# Shaping a minibinder for a Fur family regulator

The surface covered by this binder consists of a short target helix, the loop leading into it and a rim of nearby polar side chains. The target is a Fur family transcriptional regulator from Desulfovibrionaceae, and the binder is a 72-residue helical miniprotein.

Target sequence: MKPPRSQRLQAIIARLHEGGYRVTPQREAILAAMADSPDHPTAEVVHRRLLPYIPDLSLATVYKTLTALKACGEVLELQFSNQDNRYDAARPKPHPHLICQGCGTVTDSDLPGVEAMALALAEATGYAITSHRLDFFGLCPACRARGAAD

Starting binder: GREEFERRMRELRAESARLDAEFVEKFKAARRNGLSSEEALRLALPPVDFEDRYFAEKSKILDEEFERRLRQ

The predicted pose of the binder on its target:
Amino acid sequence: MKPPRSQRLQAIIARLHEGGYRVTPQREAILAAMADSPDHPTAEVVHRRLLPYIPDLSLATVYKTLTALKACGEVLELQFSNQDNRYDAARPKPHPHLICQGCGTVTDSDLPGVEAMALALAEATGYAITSHRLDFFGLCPACRARGAAD
Amino acid sequence: GREEFERRMRELRAESARLDAEFVEKFKAARRNGLSSEEALRLALPPVDFEDRYFAEKSKILDEEFERRLRQ
């Protein structure tokens, strides 16, 4: 028995339909994997995770689906290096990220005060602020513990 | 019979894999050249939607095998 669609997945599917995109069973599987992925996967990671269940899934289908999600505002495309972009469809609105320089783990963060800073800047400059990017680089607790284990 | 079905499925999957590898190479090259994800996708995808072709051909092979098995 398949689990029911989550509310997040249902919302994503509705947005894609409104945008004129066809949601095939393969594309729905990609959307479901993205909706529940807290670890900010690359397109190649998503593809690799689905291959055991969908052996004929192409990377092209994964990229097409992610590009459609981005066009609908339902995924955050994250560039932390010059290599493959990462994707966050669980939290598609801008929010801070923590990047571990030891292991590459990307962690979501809820930093209080970011909204207040945006409001203060808008007041001071007259800008209508629509987006932001705030990334912090360092070492996660596991990597700090490995370096301190001496 | 079954050998022909398996051969047709292998050939279809091999063609799909070749097309997908070509897409990945083109897409990554476009991204290295600074194109956005949207621009890179447009350049790397073939003019004919090979996803639709793949599933149409897969459905045909499966339907013909199902009909063959019913006659046995």

All structures and binding effects here are computed, not measured. Each step makes one or more swaps in the binder and compares the result with the baseline, the best design so far.

## The near end of the target helix

F23L+E51D changes F23 in binder helix 1, which rests on target A60 and Y63, and E51 in helix 3, which forms salt bridges with target R27 and K64. Is this variant a weaker or stronger partner? Much weaker, by prediction. It cannot be placed reliably on the target. Lost aromatic surface, the shorter reach of aspartate or both may be responsible.

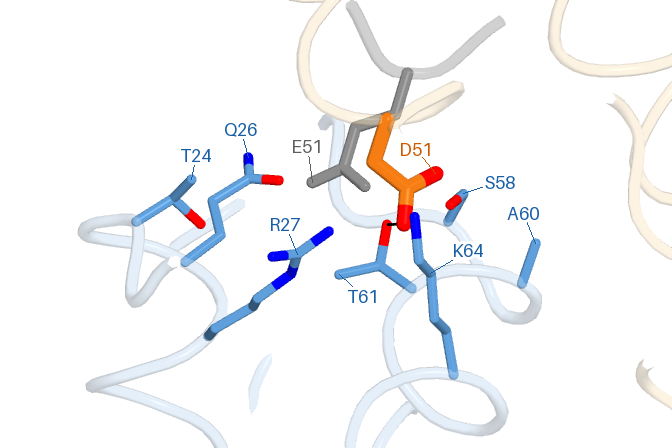
E51D near target R27, T61 and K64, with the old side chain gray, the new one orange and target residues blue. Throughout, dashed lines are the polar contacts of just the one model drawn; the discussion ignores those that don't recur across predictions.

D20S replaces a helix 1 aspartate that touches target S58 and L59 and hydrogen-bonds to the backbone of L59 and A60. Does it bind worse than the baseline? Yes, it is predicted to, and its position is uncertain. A carboxylate suits the exposed backbone NH groups at the start of a helix, and a neutral hydroxyl is probably a poor substitute.

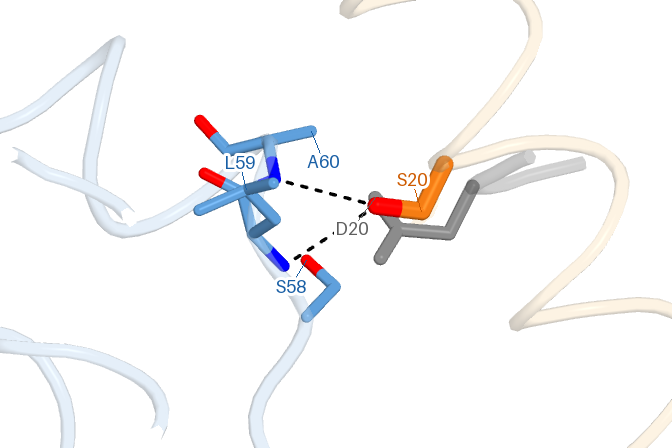
D20S beside target S58, L59 and A60.

## Salt bridges and binder helix 2

K28I removes a helix 1 lysine paired with target E44. What is the expected effect on binding? It is likely impaired. I28 only grazes target D84, and an uncharged side chain presumably offers little to this acidic patch.

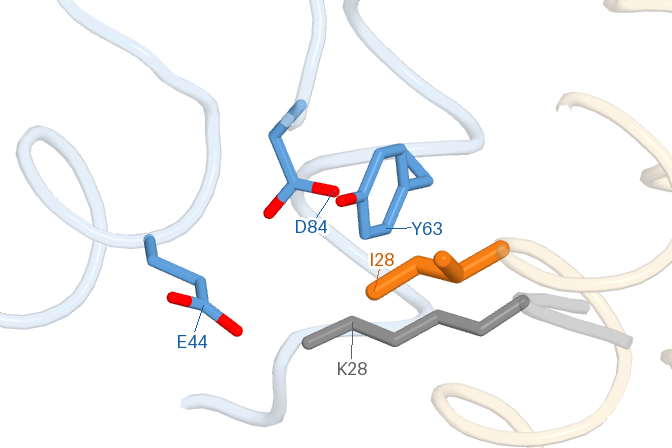
K28I with target E44, Y63 and D84.

L41K puts a charge in helix 2, where leucine lies against target K64 and T67. Does that make a weaker or stronger partner? Weaker, the prediction suggests, with no dependable bound arrangement. The new lysine may give up nonpolar contact while repelling target K64.

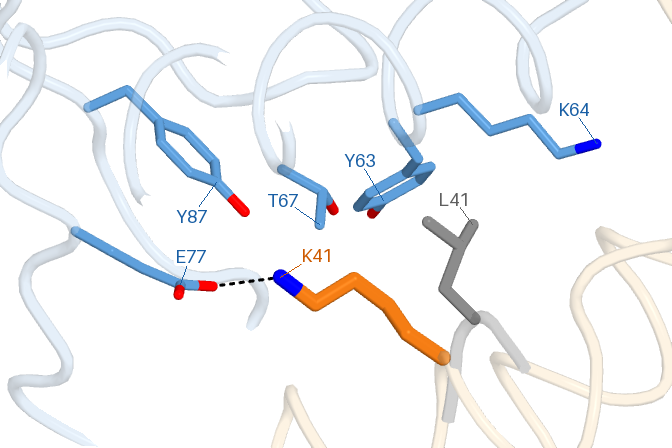
L41K near target Y63, K64 and T67.

K58I replaces the helix 3 lysine that bridges to target D56. Is the variant a worse binder than the baseline? Yes, it is expected to be. Its placement is unclear, but losing the charge pair is a plausible cause.

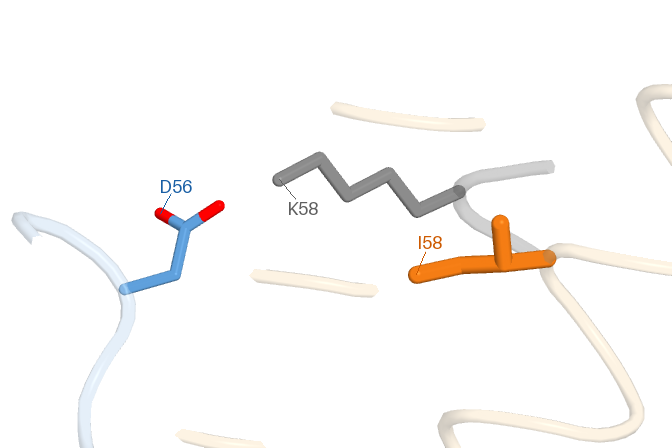
K58I opposite target D56.

## Binder helix 1 and its neighbors

D20T+S37K alters both the aspartate bonded to the backbone of target L59 and A60 and a helix 2 serine hydrogen-bonded to target E77. How is binding expected to compare? It is likely far poorer, and no trustworthy complex emerges. Losing D20 fits the earlier serine result, though the share of each swap is unknown.

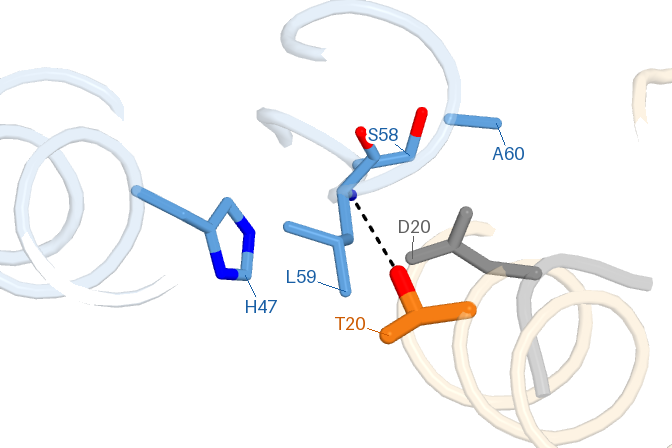
D20T beside target S58, L59 and A60.

F23I+F27V replaces two helix 1 rings that both touch target Y63, with F23 also reaching A60. Is the result a weaker or stronger partner? Far weaker, as modelled, with an unresolved binding position. Smaller, beta-branched side chains probably cover the target tyrosine less well and are less suited to a helix.

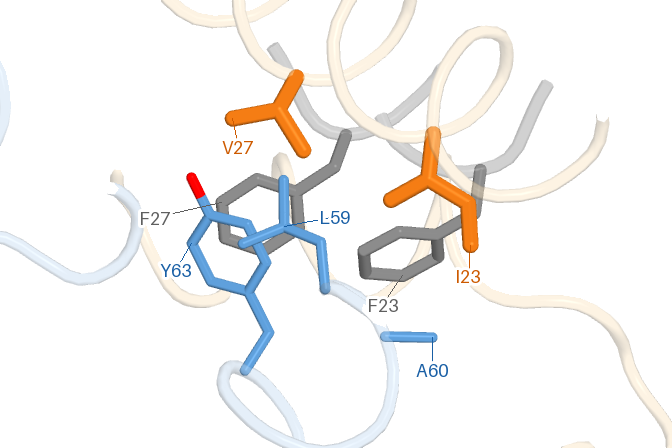
F23I+F27V facing target L59, A60 and Y63.

F23V+E51R shrinks the side chain over target A60 and Y63 and reverses the charge paired with target R27 and K64. Is it worse than the baseline? Yes, predicted binding is much worse. The new contacts cannot be trusted, but a packing gap and repulsion between positive charges are both possible.

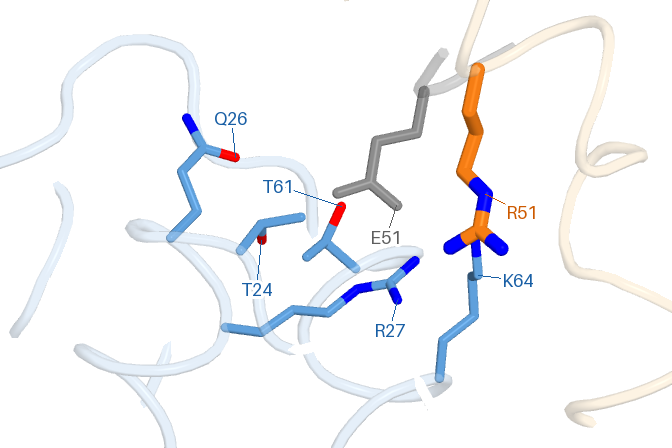
E51R, laid onto the earlier design's pose, near target R27, T61 and K64.

F23W+E51K instead enlarges the ring against target A60 and Y63, while lysine replaces the glutamate serving target R27 and K64. What outcome is expected? Binding is likely to be greatly impaired, and the variant finds no convincing fit. The reversed charge could be enough, so this does not show whether tryptophan alone is tolerated.

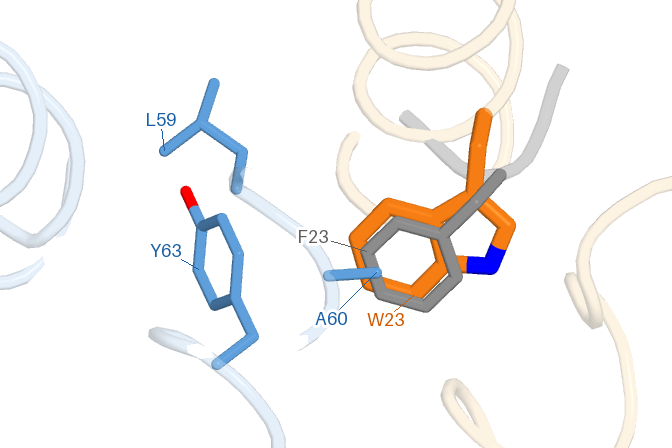
F23W against target L59, A60 and Y63.

F23G+D52V removes the ring touching target A60 and Y63, along with a helix 3 aspartate bridged to target R22. Weaker or stronger partner? The computation says far weaker, and leaves the orientation in doubt. Glycine may leave a cavity and loosen helix 1, while valine cannot keep the salt bridge.

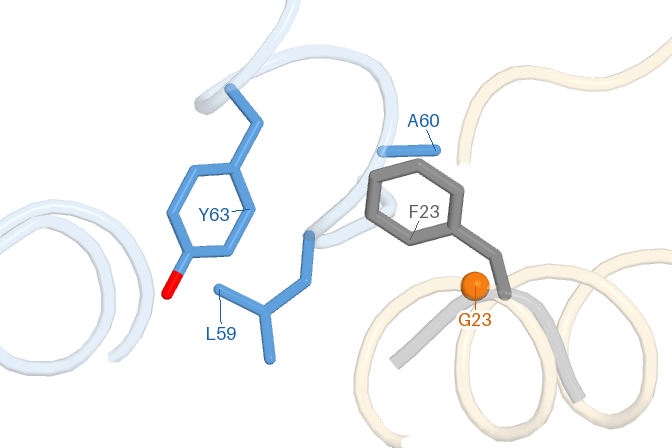
F23G, laid onto the earlier design's pose, by target L59, A60 and Y63.

K28P puts proline in place of the lysine paired with target E44. Does it bind worse than the baseline? Yes, far worse in the prediction, with no reliable docking. Like isoleucine it loses the charge, and it probably also distorts helix 1, which could explain the larger drop.

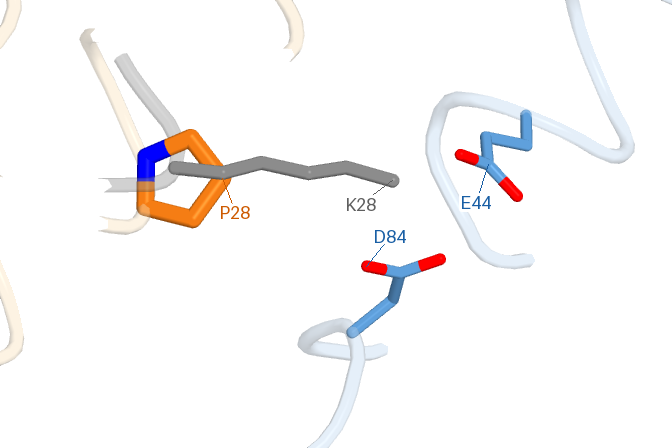
K28P near target E44 and D84.

## The face around target Y63

F27Y adds a hydroxyl to the helix 1 ring lying against target Y63. What is the expected binding outcome? It is likely improved, and F27Y joins the baseline. Y27 keeps the same contact with Y63. The hydroxyl may suit the polar surroundings, but the contacts themselves do not explain the gain.

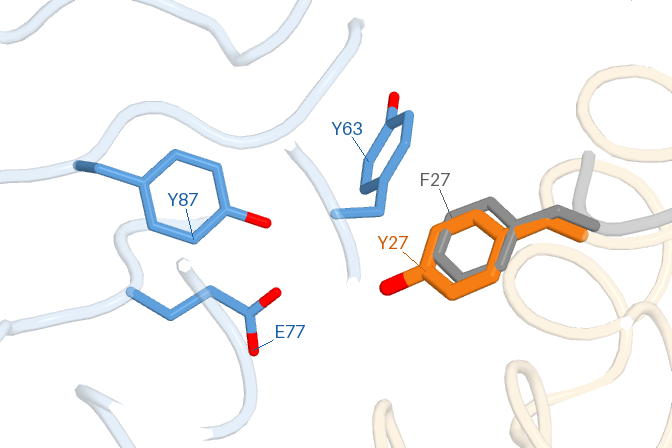
F27Y with target Y63, E77 and Y87.

L41T shortens the helix 2 leucine, which in this baseline touches target Y63, K64 and T67. Is this a weaker or stronger partner? Weaker, according to the model. T41 hydrogen-bonds to target T67, but that apparently does not repay the leucine's broader nonpolar contact.

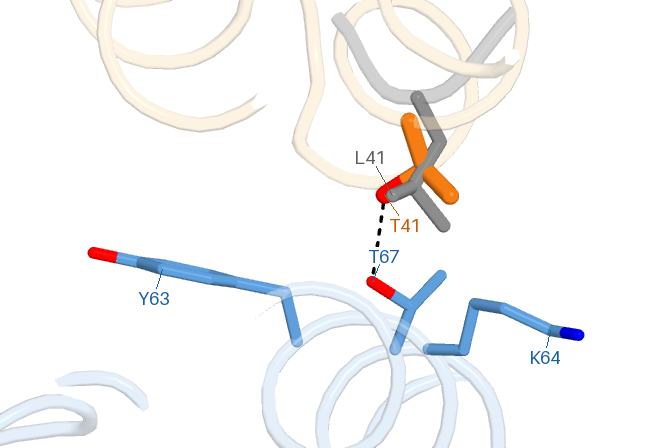
L41T beside target Y63, K64 and T67.

## Around the target loop and K64

D20T, on its own, replaces the aspartate that touches target S58 and L59 and bonds to the backbone of L59 and A60. Is it worse than the baseline? Yes, it is predicted to be much worse. T20 still touches L59 but makes neither backbone bond. Together with the serine result, this suggests that the site needs the carboxylate's reach and charge.

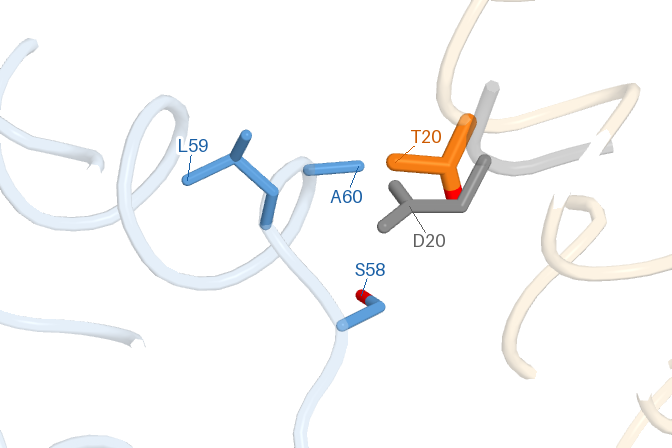
D20T next to target S58, L59 and A60.

F23L+Y54T changes the ring over target A60 and Y63 and a helix 3 tyrosine that both lies against and hydrogen-bonds to target D56. How should binding compare? It is likely much impaired, with no credible placement. Both replacements are smaller, so contact may be lost at either site.

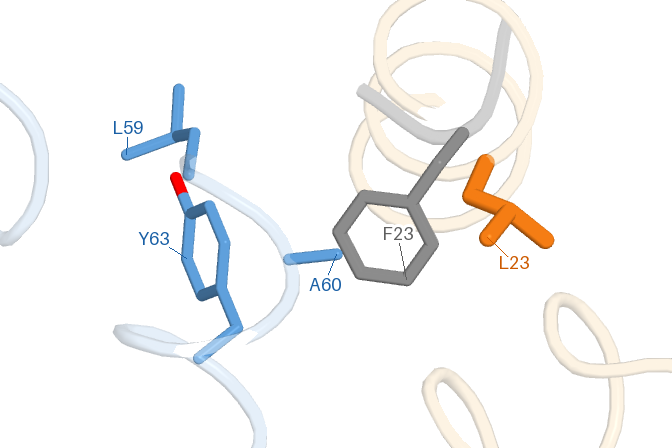
F23L facing target L59, A60 and Y63.

E51F+F55M changes two helix 3 residues: E51 now touches target T61 and bridges to K64, while F55 rests on target Q26. Does this give a weaker or stronger partner? A weaker one is predicted. F51 only brushes target Q26 and T61, and M55 makes no lasting contact. The lost salt bridge, the lost ring contact or both could account for it.

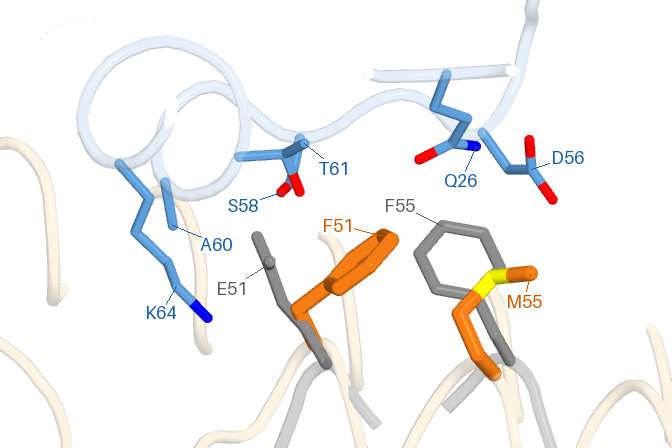
E51F+F55M near target Q26, T61 and K64.

S16F+L41T enlarges a helix 1 serine that has no consistent target contact and shortens the leucine touching target Y63, K64 and T67. Is the variant worse than the baseline? No, it is predicted to be far better, and both swaps are carried forward. F16 settles against target S58, while T41 touches target K64 and hydrogen-bonds to T67. Binder V24 also gains contact with target Y63, and binder F55 shifts from target Q26 to D56. Since L41T alone was unfavorable, the gain appears to depend on F16, perhaps because its ring extends the covered surface. S16F is not tested alone, so whether T41 helps alongside it remains open.

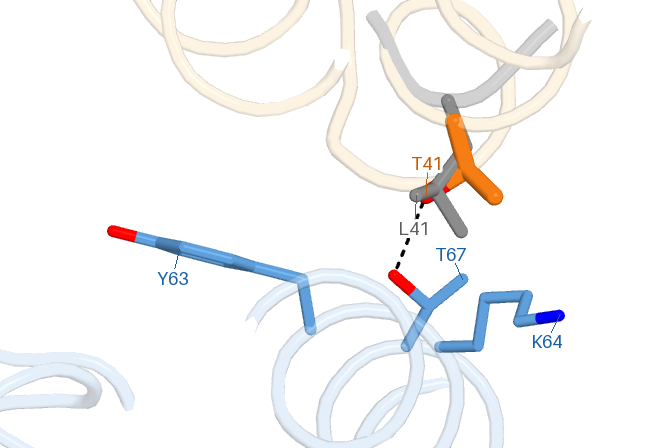
L41T in the S16F+L41T variant, with target Y63, K64 and T67.

L45D+F55H replaces a binder loop leucine lying against target K64 and the helix 3 ring now touching target D56. What is the expected result? Binding is likely comparable, and the baseline stays. D45 forms a salt bridge with target K64, while H55 has no persistent contact. Binder F23 takes up contact with K64 as T41 loses it, and binder E51 gains a hydrogen bond to the backbone of target T61. These gains and losses may cancel.

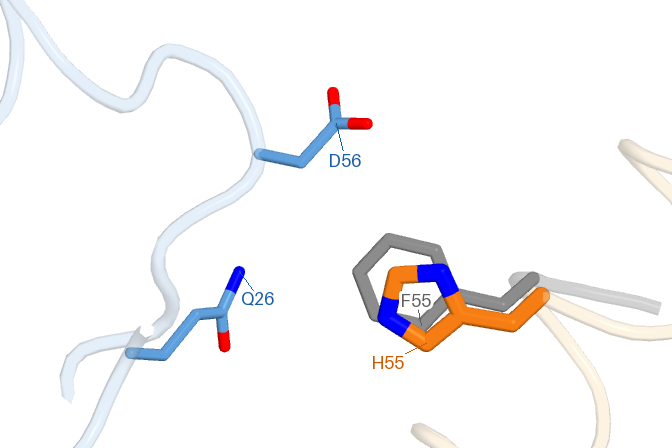
F55H near target Q26 and D56.

## What the target favors

The best design carries S16F+F27Y+L41T. It is predicted to bind far better than the start, with a confidently modelled interface.

Final binder: GREEFERRMRELRAEFARLDAEFVEKYKAARRNGLSSEEATRLALPPVDFEDRYFAEKSKILDEEFERRLRQ

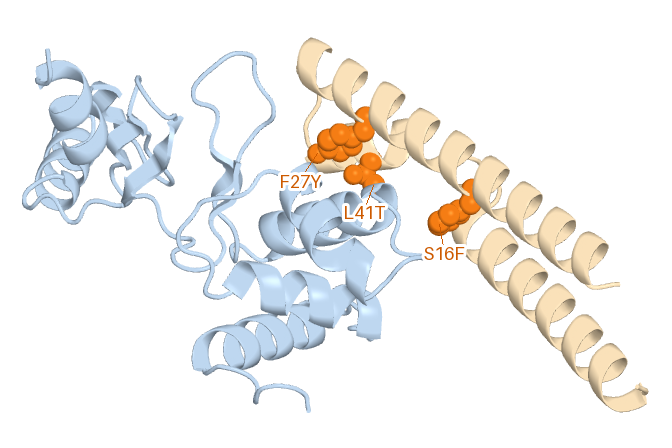
The final complex, with the target pale blue, the binder pale orange and side chains that differ from the start as orange spheres.

The predictions favor aspartate at binder position 20, bonded to the backbone of target L59 and A60, with aromatic residues on the same helix face: F16 against target S58, F23 over A60 and Y27 against Y63. Every variant that changes F23 fares far worse, although each also carries another swap.

Around this center, they favor complementary charges: binder K28 toward target E44 and D84, binder K58 toward target D56, and binder E51 toward target K64. Binder Y54 also hydrogen-bonds to D56, but the evidence for keeping it and E51 comes only from paired swaps. Position 41 suits leucine, or threonine when F16 is present, and positions 45 and 55 tolerate at least one joint change.

The predictions argue against small hydroxyl side chains at binder position 20, lysine at 41, isoleucine in place of either bridging lysine, and proline at 28 within helix 1.